The binder covers a patch of the ascorbate-specific phosphotransferase enzyme IIB component from the Terrabacteria group. On one side, a glycine-rich loop with exposed backbone leads into a helix with a largely nonpolar face. On the other, a second loop mixes hydrophobic and charged side chains.

The target sequence is MLQILTVCGAGLGSSFACQMSVDAVLKELGVEAKLDHTDISSVGGAKADIILSGKNFEKQFERYTLDCPTIFLDRLVDKNEIKEKLTPVLKDLGVL

The starting design, a three-helix minibinder of 63 residues, is SNEDDAMVRFYDEFFRDIRRKMSRREFRRQVRGAIADFRRSEPIDDNRELARRLIRVAERMLQ

The two are predicted to dock like this:
């Protein structure tokens, strides 16, 4: 099952809000995935097929060696932005 | 919308759940952090109202 992790804020509240928006987009697209959220300090040990984060964290991600696509969002709960950026990644992974 | 209504309820439940799992000081820090992140990340169009509703959920947790 596809695993998607959201790390869209310094804490859990923003990352969970982002997770809820990703869930809404996946339901619209008809894609099944296991969703989870975490904070930026825990992302280096996480295992996921796709990571979504905030654009303000892009520099911090440079310290991590991640083996999956990472999407950087300008806005936390913008379903249009999430759909626009997530769709090509899902197609590349063969789940769309 | 029904989807937005559900998201607002889930966010309220999320905060109530983590409130039981940490100190009051740590919980309030998490809530304030979420509000700051939403304000920094200004949504547009239809997402603006949803973001305002989610911020109000977080603000109620500080009362």
């Amino acid at each position: 099952m596809l695993q998607i992790l959201t790390v869209c804020g310094a804490g859990l509240g923003s990352s969970f809000a982002c997770q809820m928006s990703v869930d809404a987009v996946l339901k619209e697209l008809g894609v099944e995935a296991k969703l989870d959220h975490t904070d930026i300090s825990s992302v280096g040990g996480a295992k996921a097929d796709i990571i979504l984060s905030g654009k303000n964290f892009e520099k911090q991600f440079e310290r991590y060696t991640l083996d999956c696509p990472t999407i950087f969002l300008d806005r936390l709960v913008d379903k249009n932005e999430i759909k626009e950026k997530l769709t090509p990644v899902l197609k590349d992974l063969g789940v769309l | 919308s029904n989807e937005d209504d559900a998201m607002v309820r889930f966010y309220d439940e999320f905060f109530r759940d983590i409130r039981r799992k940490m100190s009051r000081r740590e919980f309030r820090r998490q809530v304030r952090g979420a509000i700051a992140d939403f304000r920094r990340s200004e949504p547009i169009d239809d997402n603006r109202e949803l973001a305002r509703r989610l911020i109000r959920v977080a603000e109620r947790m500080l009362q």

All structures and binding outcomes described here come from computation, not measurement. Each candidate is built from and compared with the parent sequence, the best design at that point. Target residues are labelled as such, and all others belong to the binder.

The first candidate, Q30->S + A34->T, alters helix 2, where Q30 hydrogen-bonds to the backbone of target L12 and A34 rests against target G13. This variant will presumably bind far more weakly than the parent sequence. No reliable bound arrangement emerges, so the loss cannot be traced to either mutation.

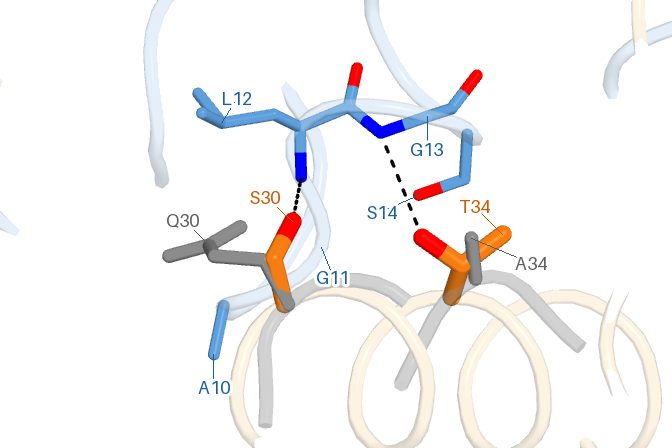
Q30->S + A34->T beside target G11, L12 and G13, with old side chains in gray, new ones in orange and target residues in blue. The close-ups each come from a single predicted structure, whose polar contacts are dashed; the description keeps to bonds found in a majority of the models.

Q30->S + N47->D pairs the same serine with a mutation in helix 3, where N47 hydrogen-bonds to target D78. Predicted affinity drops sharply. The binder's placement is uncertain, but a shorter residue 30 might miss the loop while the new carboxylate repels target D78.

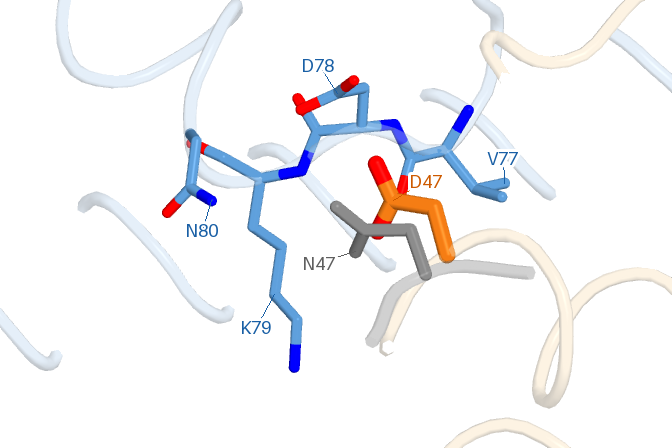
N47->D overlaid on the parent pose, near target V77, D78 and K79.

In Y11->H + E42->P, the outgoing tyrosine of helix 1 lies across target G13, F16, A17 and M20 and bonds to that glycine's backbone, while the loop residue E42 bonds through its own backbone to target R75. The computed effect on binding is strongly negative. No dependable pose results. Histidine plausibly covers the nonpolar patch less well, and proline may distort the loop.

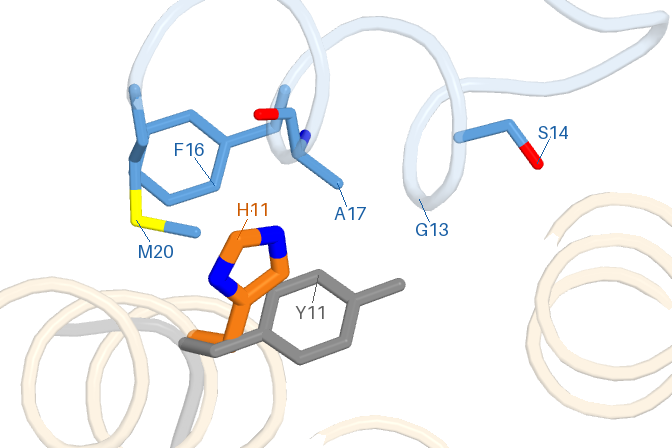
Y11->H overlaid on the parent pose, with target G13, F16, A17 and M20.

F10->A + A34->T trims a helix 1 ring that only grazes target F16 and M20, and enlarges the alanine facing target G13. Modelled engagement of the target improves, and this becomes the parent sequence. A10 remains peripheral, T34 adds a hydrogen bond to the backbone of target G13, and D37 gains one to that of target G9. The threonine hydroxyl seems suited to exposed backbone, although its appearance in the first candidate shows that it guarantees no gain.

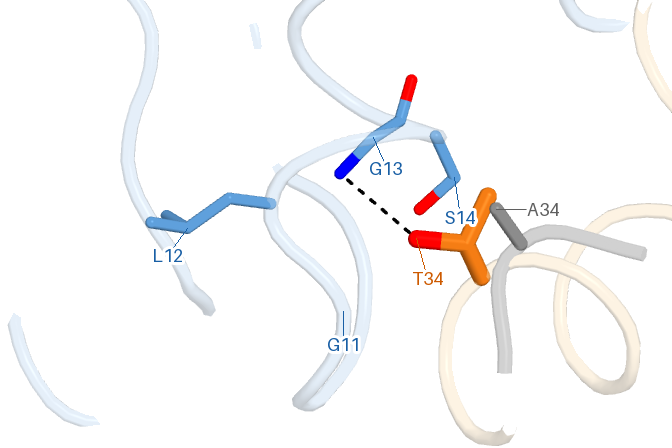
A34->T beside target G11, L12, G13 and S14.

Q30->K + R40->P replaces a glutamine now bonded to the backbone of target A10 and L12, and a helix 2 arginine that brushes target N56. Predicted affinity stays near the baseline of the parent sequence, which is retained. K30 only skims target A10 and G11, P40 settles against target N56, and M7 loses contact with target S21. Either the new packing offsets the losses or the glutamine's bonds contribute little.

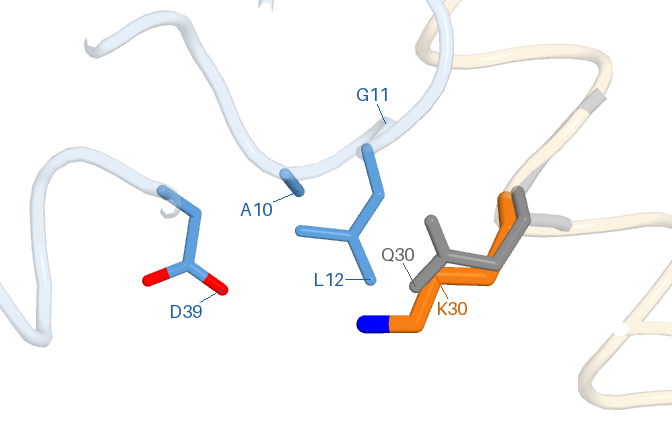
Q30->K near target A10, G11, L12 and D39.

M7->R + Q30->H + D37->S changes that glutamine again, along with the methionine lying against target M20 and S21 and the helix 2 aspartate bonded to target S14 and the target G9 backbone. The mutations are predicted to destabilize the complex severely, leaving no well-defined pose. Serine may be too short to replace the aspartate's bonds, and arginine brings charge to a largely nonpolar contact.

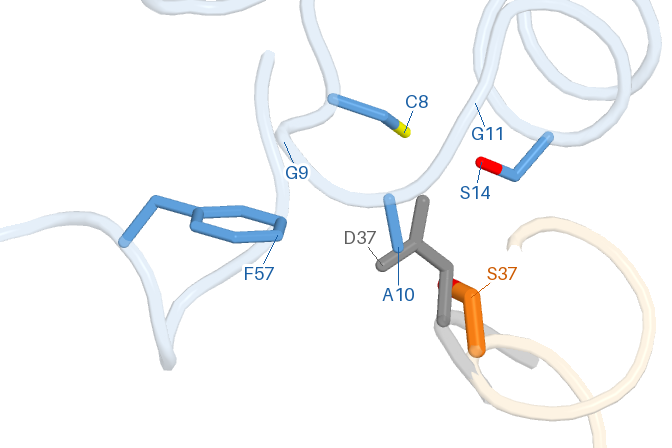
D37->S near target C8, G9, S14 and F57.

In M7->H + F14->T + D45->E, the methionine changes together with F14, whose ring extends from helix 1 onto target L12, G13, F16 and H37, and the loop residue D45, which forms a salt bridge with target R75. Much weaker binding is expected. The complex cannot be placed reliably, but threonine probably leaves much of the ring's space empty.

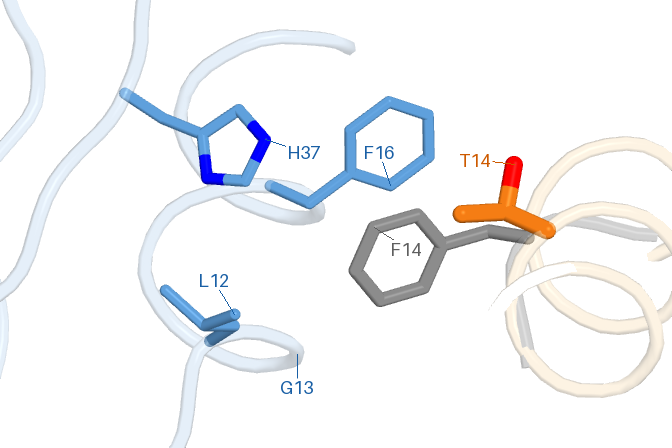
F14->T overlaid on the parent pose, with target L12, G13, F16 and H37.

F14->W + Q30->N + L54->I enlarges that ring, shortens the loop-binding glutamine and alters a helix 3 leucine at the fringe of target A17 and V77. Computed affinity is far down, with no trustworthy pose. Tryptophan may be too bulky here, though the other mutations could also be responsible.

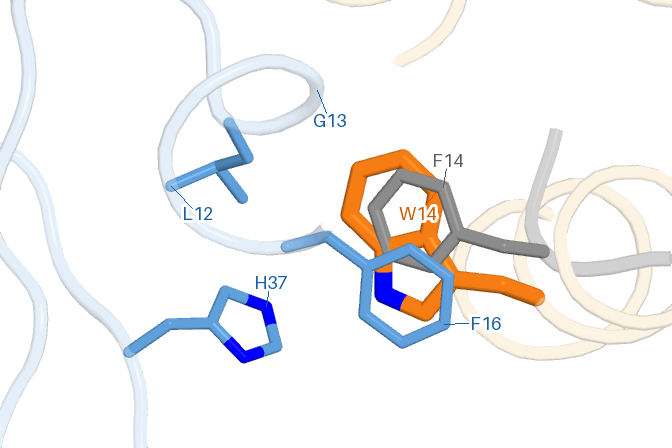
F14->W among target L12, G13, F16 and H37.

Q30->S + A36->R + N47->D replaces the glutamine bonded to target A10 and L12, a helix 2 alanine with no lasting target contact, and the asparagine bonded to target D78. The predicted effect on binding is positive, and all three mutations enter the parent sequence. S30 sits against target G11 and bonds to its backbone, T34 gains a bond there too, and neither R36 nor D47 steadily touches the target. Two short hydroxyl side chains may fit this loop well. Yet Q30->S + N47->D fared badly in the starting design, so its effect appears to depend on R36, the inherited A10 and T34, or both.

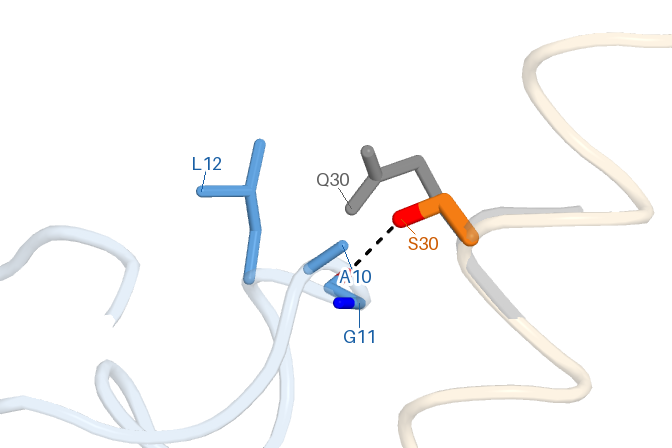
Q30->S beside target A10, G11 and L12.

F14->I + D37->N + E42->H removes the ring beside target F16, neutralizes the aspartate at target G9 and S14, and replaces a glutamate that now lies against target R75 and bonds to the backbone of target L76 and V77. Modelled engagement is greatly reduced, and the bound geometry is unresolved. Carboxylates are good acceptors for backbone NH groups, a role that asparagine and histidine may fill less well.

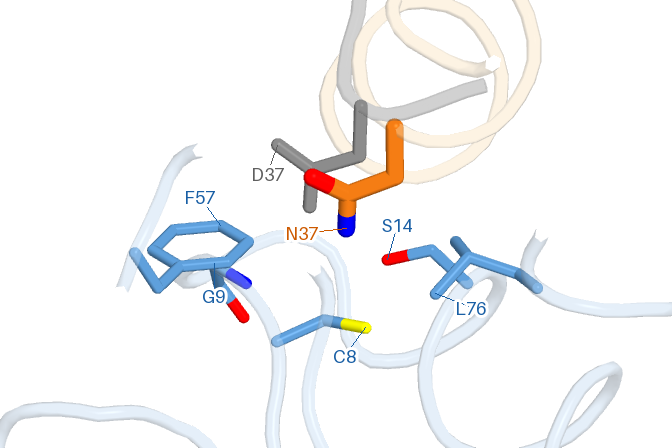
D37->N overlaid on the parent pose, near target G9, S14 and F57.

E3->I + D37->P + D47->Q changes the same aspartate, the helix 1 glutamate paired with target K79, and the uninvolved D47. Relative to the parent sequence, it lowers predicted affinity steeply. No credible pose is found, but proline cannot make the aspartate's side-chain bonds and may bend helix 2.

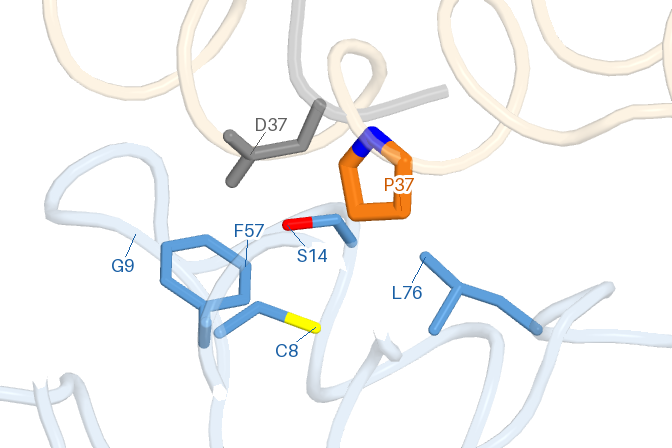
D37->P overlaid on the parent pose, near target G9, S14 and F57.

F14->D + E42->N exchanges the ring covering target L12 and F16 and the glutamate that reaches target L76 and V77. The computed complex is greatly destabilized and has no settled arrangement. Burying a charge against nonpolar residues is probably costly, and asparagine may fall short of the second loop.

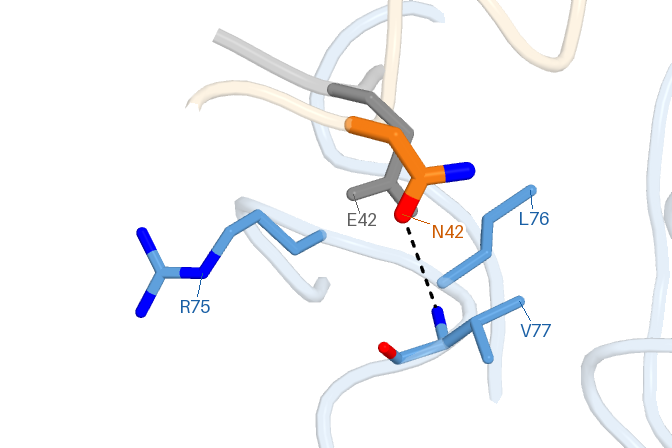
E42->N beside target R75, L76 and V77.

E3->W + D37->W + S41->L puts hydrophobic groups in place of the partners of target K79 and S14, and of a loop serine that bonds to target N56 and touches target L76. This variant will presumably bind far more weakly. Its contacts cannot be assigned, although crowding and lost polar bonds are both plausible causes.

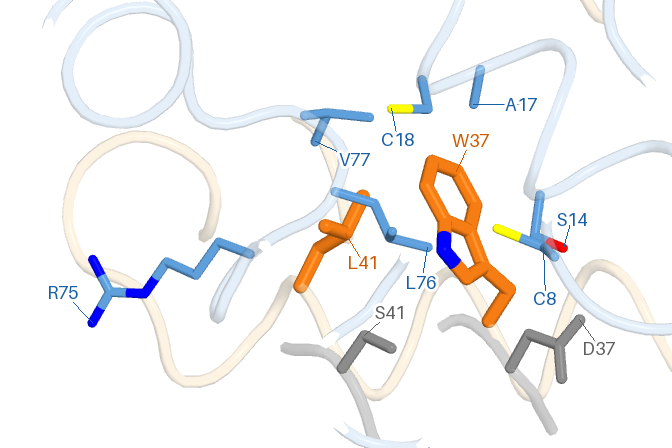
D37->W + S41->L overlaid on the parent pose, near target S14, A17, R75 and L76.

S41->Y + P43->Y + D46->E stays within the binder's loop, changing that serine, a proline resting on target R75 and an aspartate that scarcely reaches the same arginine. Predicted affinity falls heavily. Y41 keeps the bond to target N56 and contacts target G54, D74 and L76, while Y43 meets target V77. However, S30 and T34 both lose their bonds to target G11, with S30 switching to target L12. The large rings may shift the binder at the expense of helix 2.

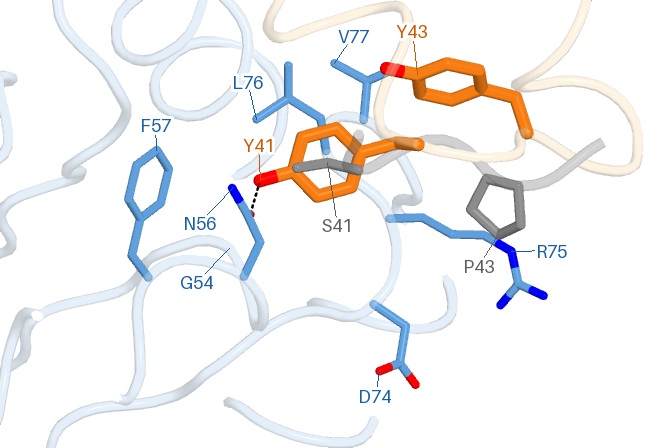
S41->Y + P43->Y among target G54, N56, D74, L76 and V77.

S30->V + D37->E removes the hydroxyl bonded to target G11 and lengthens the acid bonded to target G9 and S14. The modelled effect on binding is strongly negative. V30 still touches target G11, and E37 touches target S14 and F57, but their hydrogen bonds are gone, as are the links from E3 to target K79 and from S41 to target N56. Keeping the charge at position 37 may be of little use without the aspartate's geometry.

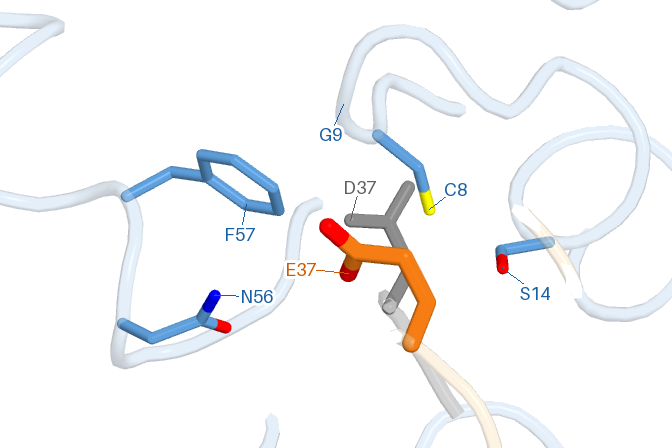
D37->E near target G9, S14, N56 and F57.

F14->E + S30->M + L50->P replaces the ring spanning target L12, G13, F16 and H37, the serine at target G11, and a helix 3 leucine against target V77. Predicted engagement is much reduced. E14 retains only target F16, M30 touches target G11 and L12 without bonding, P50 has no lasting contact, and T34 loses its bond to target G11. Poorer packing, lost bonds and a proline within a helix could all contribute.

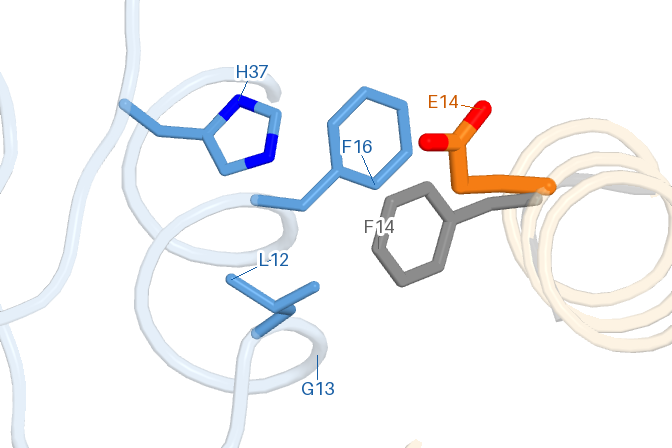
F14->E among target L12, G13, F16 and H37.

T34->N + D45->W changes the threonine bonded to the backbone of target G11 and G13 and the aspartate paired with target R75. Computed affinity falls far below that of the parent sequence, and no pose is convincing. Asparagine may fit poorly so close to the loop, and tryptophan cannot form the salt bridge.

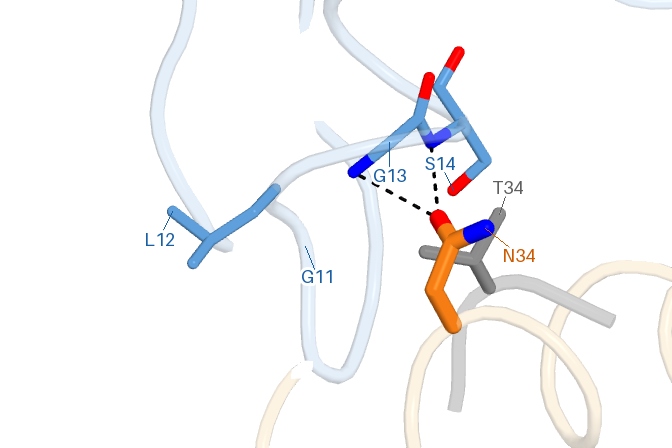
T34->N beside target G11, L12, G13 and S14.

T34->V + E42->I + D47->N swaps that threonine's hydroxyl for a methyl group, replaces the glutamate bonded to target L76 and V77, and restores asparagine at a position currently without steady contact. The complex is predicted to be much less stable. V34 still meets target G13 but makes no hydrogen bonds, I42 only grazes target R75, and D37 loses its bond to target G9. Contacts regained by N47 with target D78 and by D4 with target K79 apparently cannot make up for the missing backbone bonds.

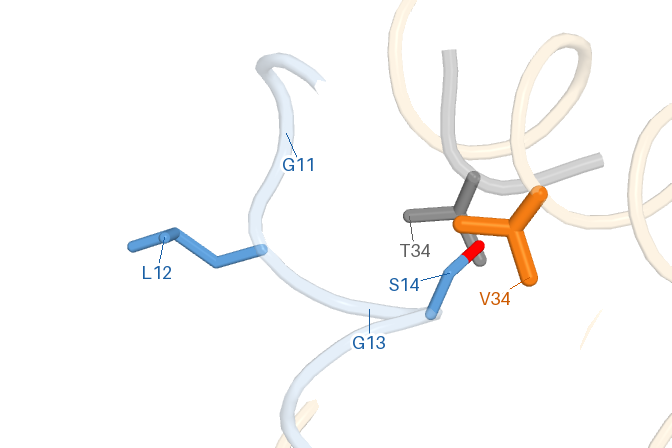
T34->V beside target G11, L12, G13 and S14.

Y11->F + G33->A + F38->L removes the tyrosine hydroxyl bonded to target G13 and, in helix 2, changes a glycine just within reach of target G11 and a ring lying on target A17 and V77. The variant is expected to bind more strongly, and it becomes the parent sequence. F11 preserves the tyrosine's packing, A33 meets target A10, and L38 only brushes the old ring's partners. S30 moves its bonding to the backbone of target A10 and L12, while E3 loses its salt bridge. A closer fit of helix 2 to the loop may explain the gain, but no single mutation can be credited.

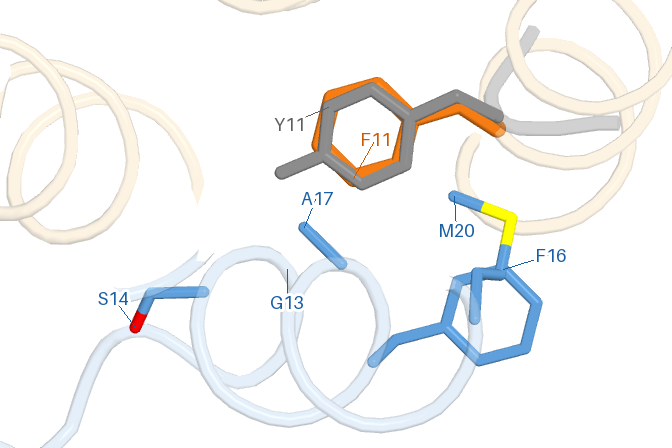
Y11->F against target G13, F16, A17 and M20.

This last candidate is the best overall and is predicted to bind far better than the starting design. It carries F10->A + Y11->F + Q30->S + G33->A + A34->T + A36->R + F38->L + N47->D.

Its sequence is SNEDDAMVRAFDEFFRDIRRKMSRREFRRSVRATIRDLRRSEPIDDDRELARRLIRVAERMLQ

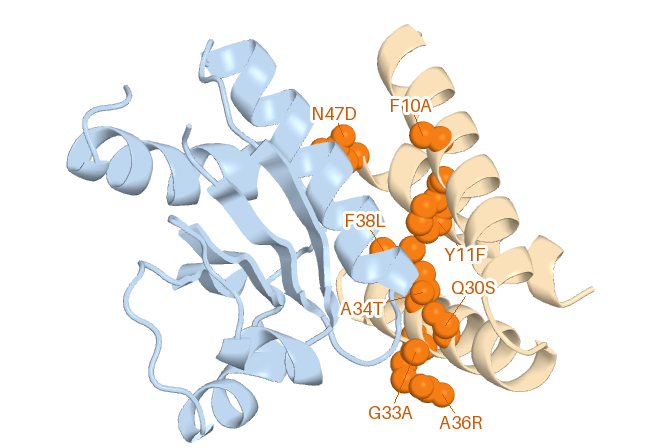
The final complex, with the target in pale blue, the binder in pale orange and side chains that differ from the start as orange spheres.

For this target, the predictions favor compact helix 2 side chains along the glycine-rich loop and the start of the adjoining helix: hydroxyls at S30 and T34 to bond to backbone, a methyl at A33 against target A10, and an aspartate at position 37 for target S14. Position 30 has some latitude, since glutamine and lysine perform comparably in one background. On helix 1, they favor phenyl rings at positions 11 and 14 over target G13 and F16, with M7 against target M20. The tyrosine hydroxyl, the rings at positions 10 and 38, and the salt bridges from helix 1 appear dispensable. S41, P43 and I44 cover the target's second loop from R75 to D78, and D47 pairs with target K79 despite lying near the like charge of target D78.

The predictions disfavor replacing F14, D37 or E42, removing the hydroxyl of T34, and adding bulk at position 41. Every candidate that does so fares far worse, although each carries other mutations too, so the repeated patterns are better evidence than any single result.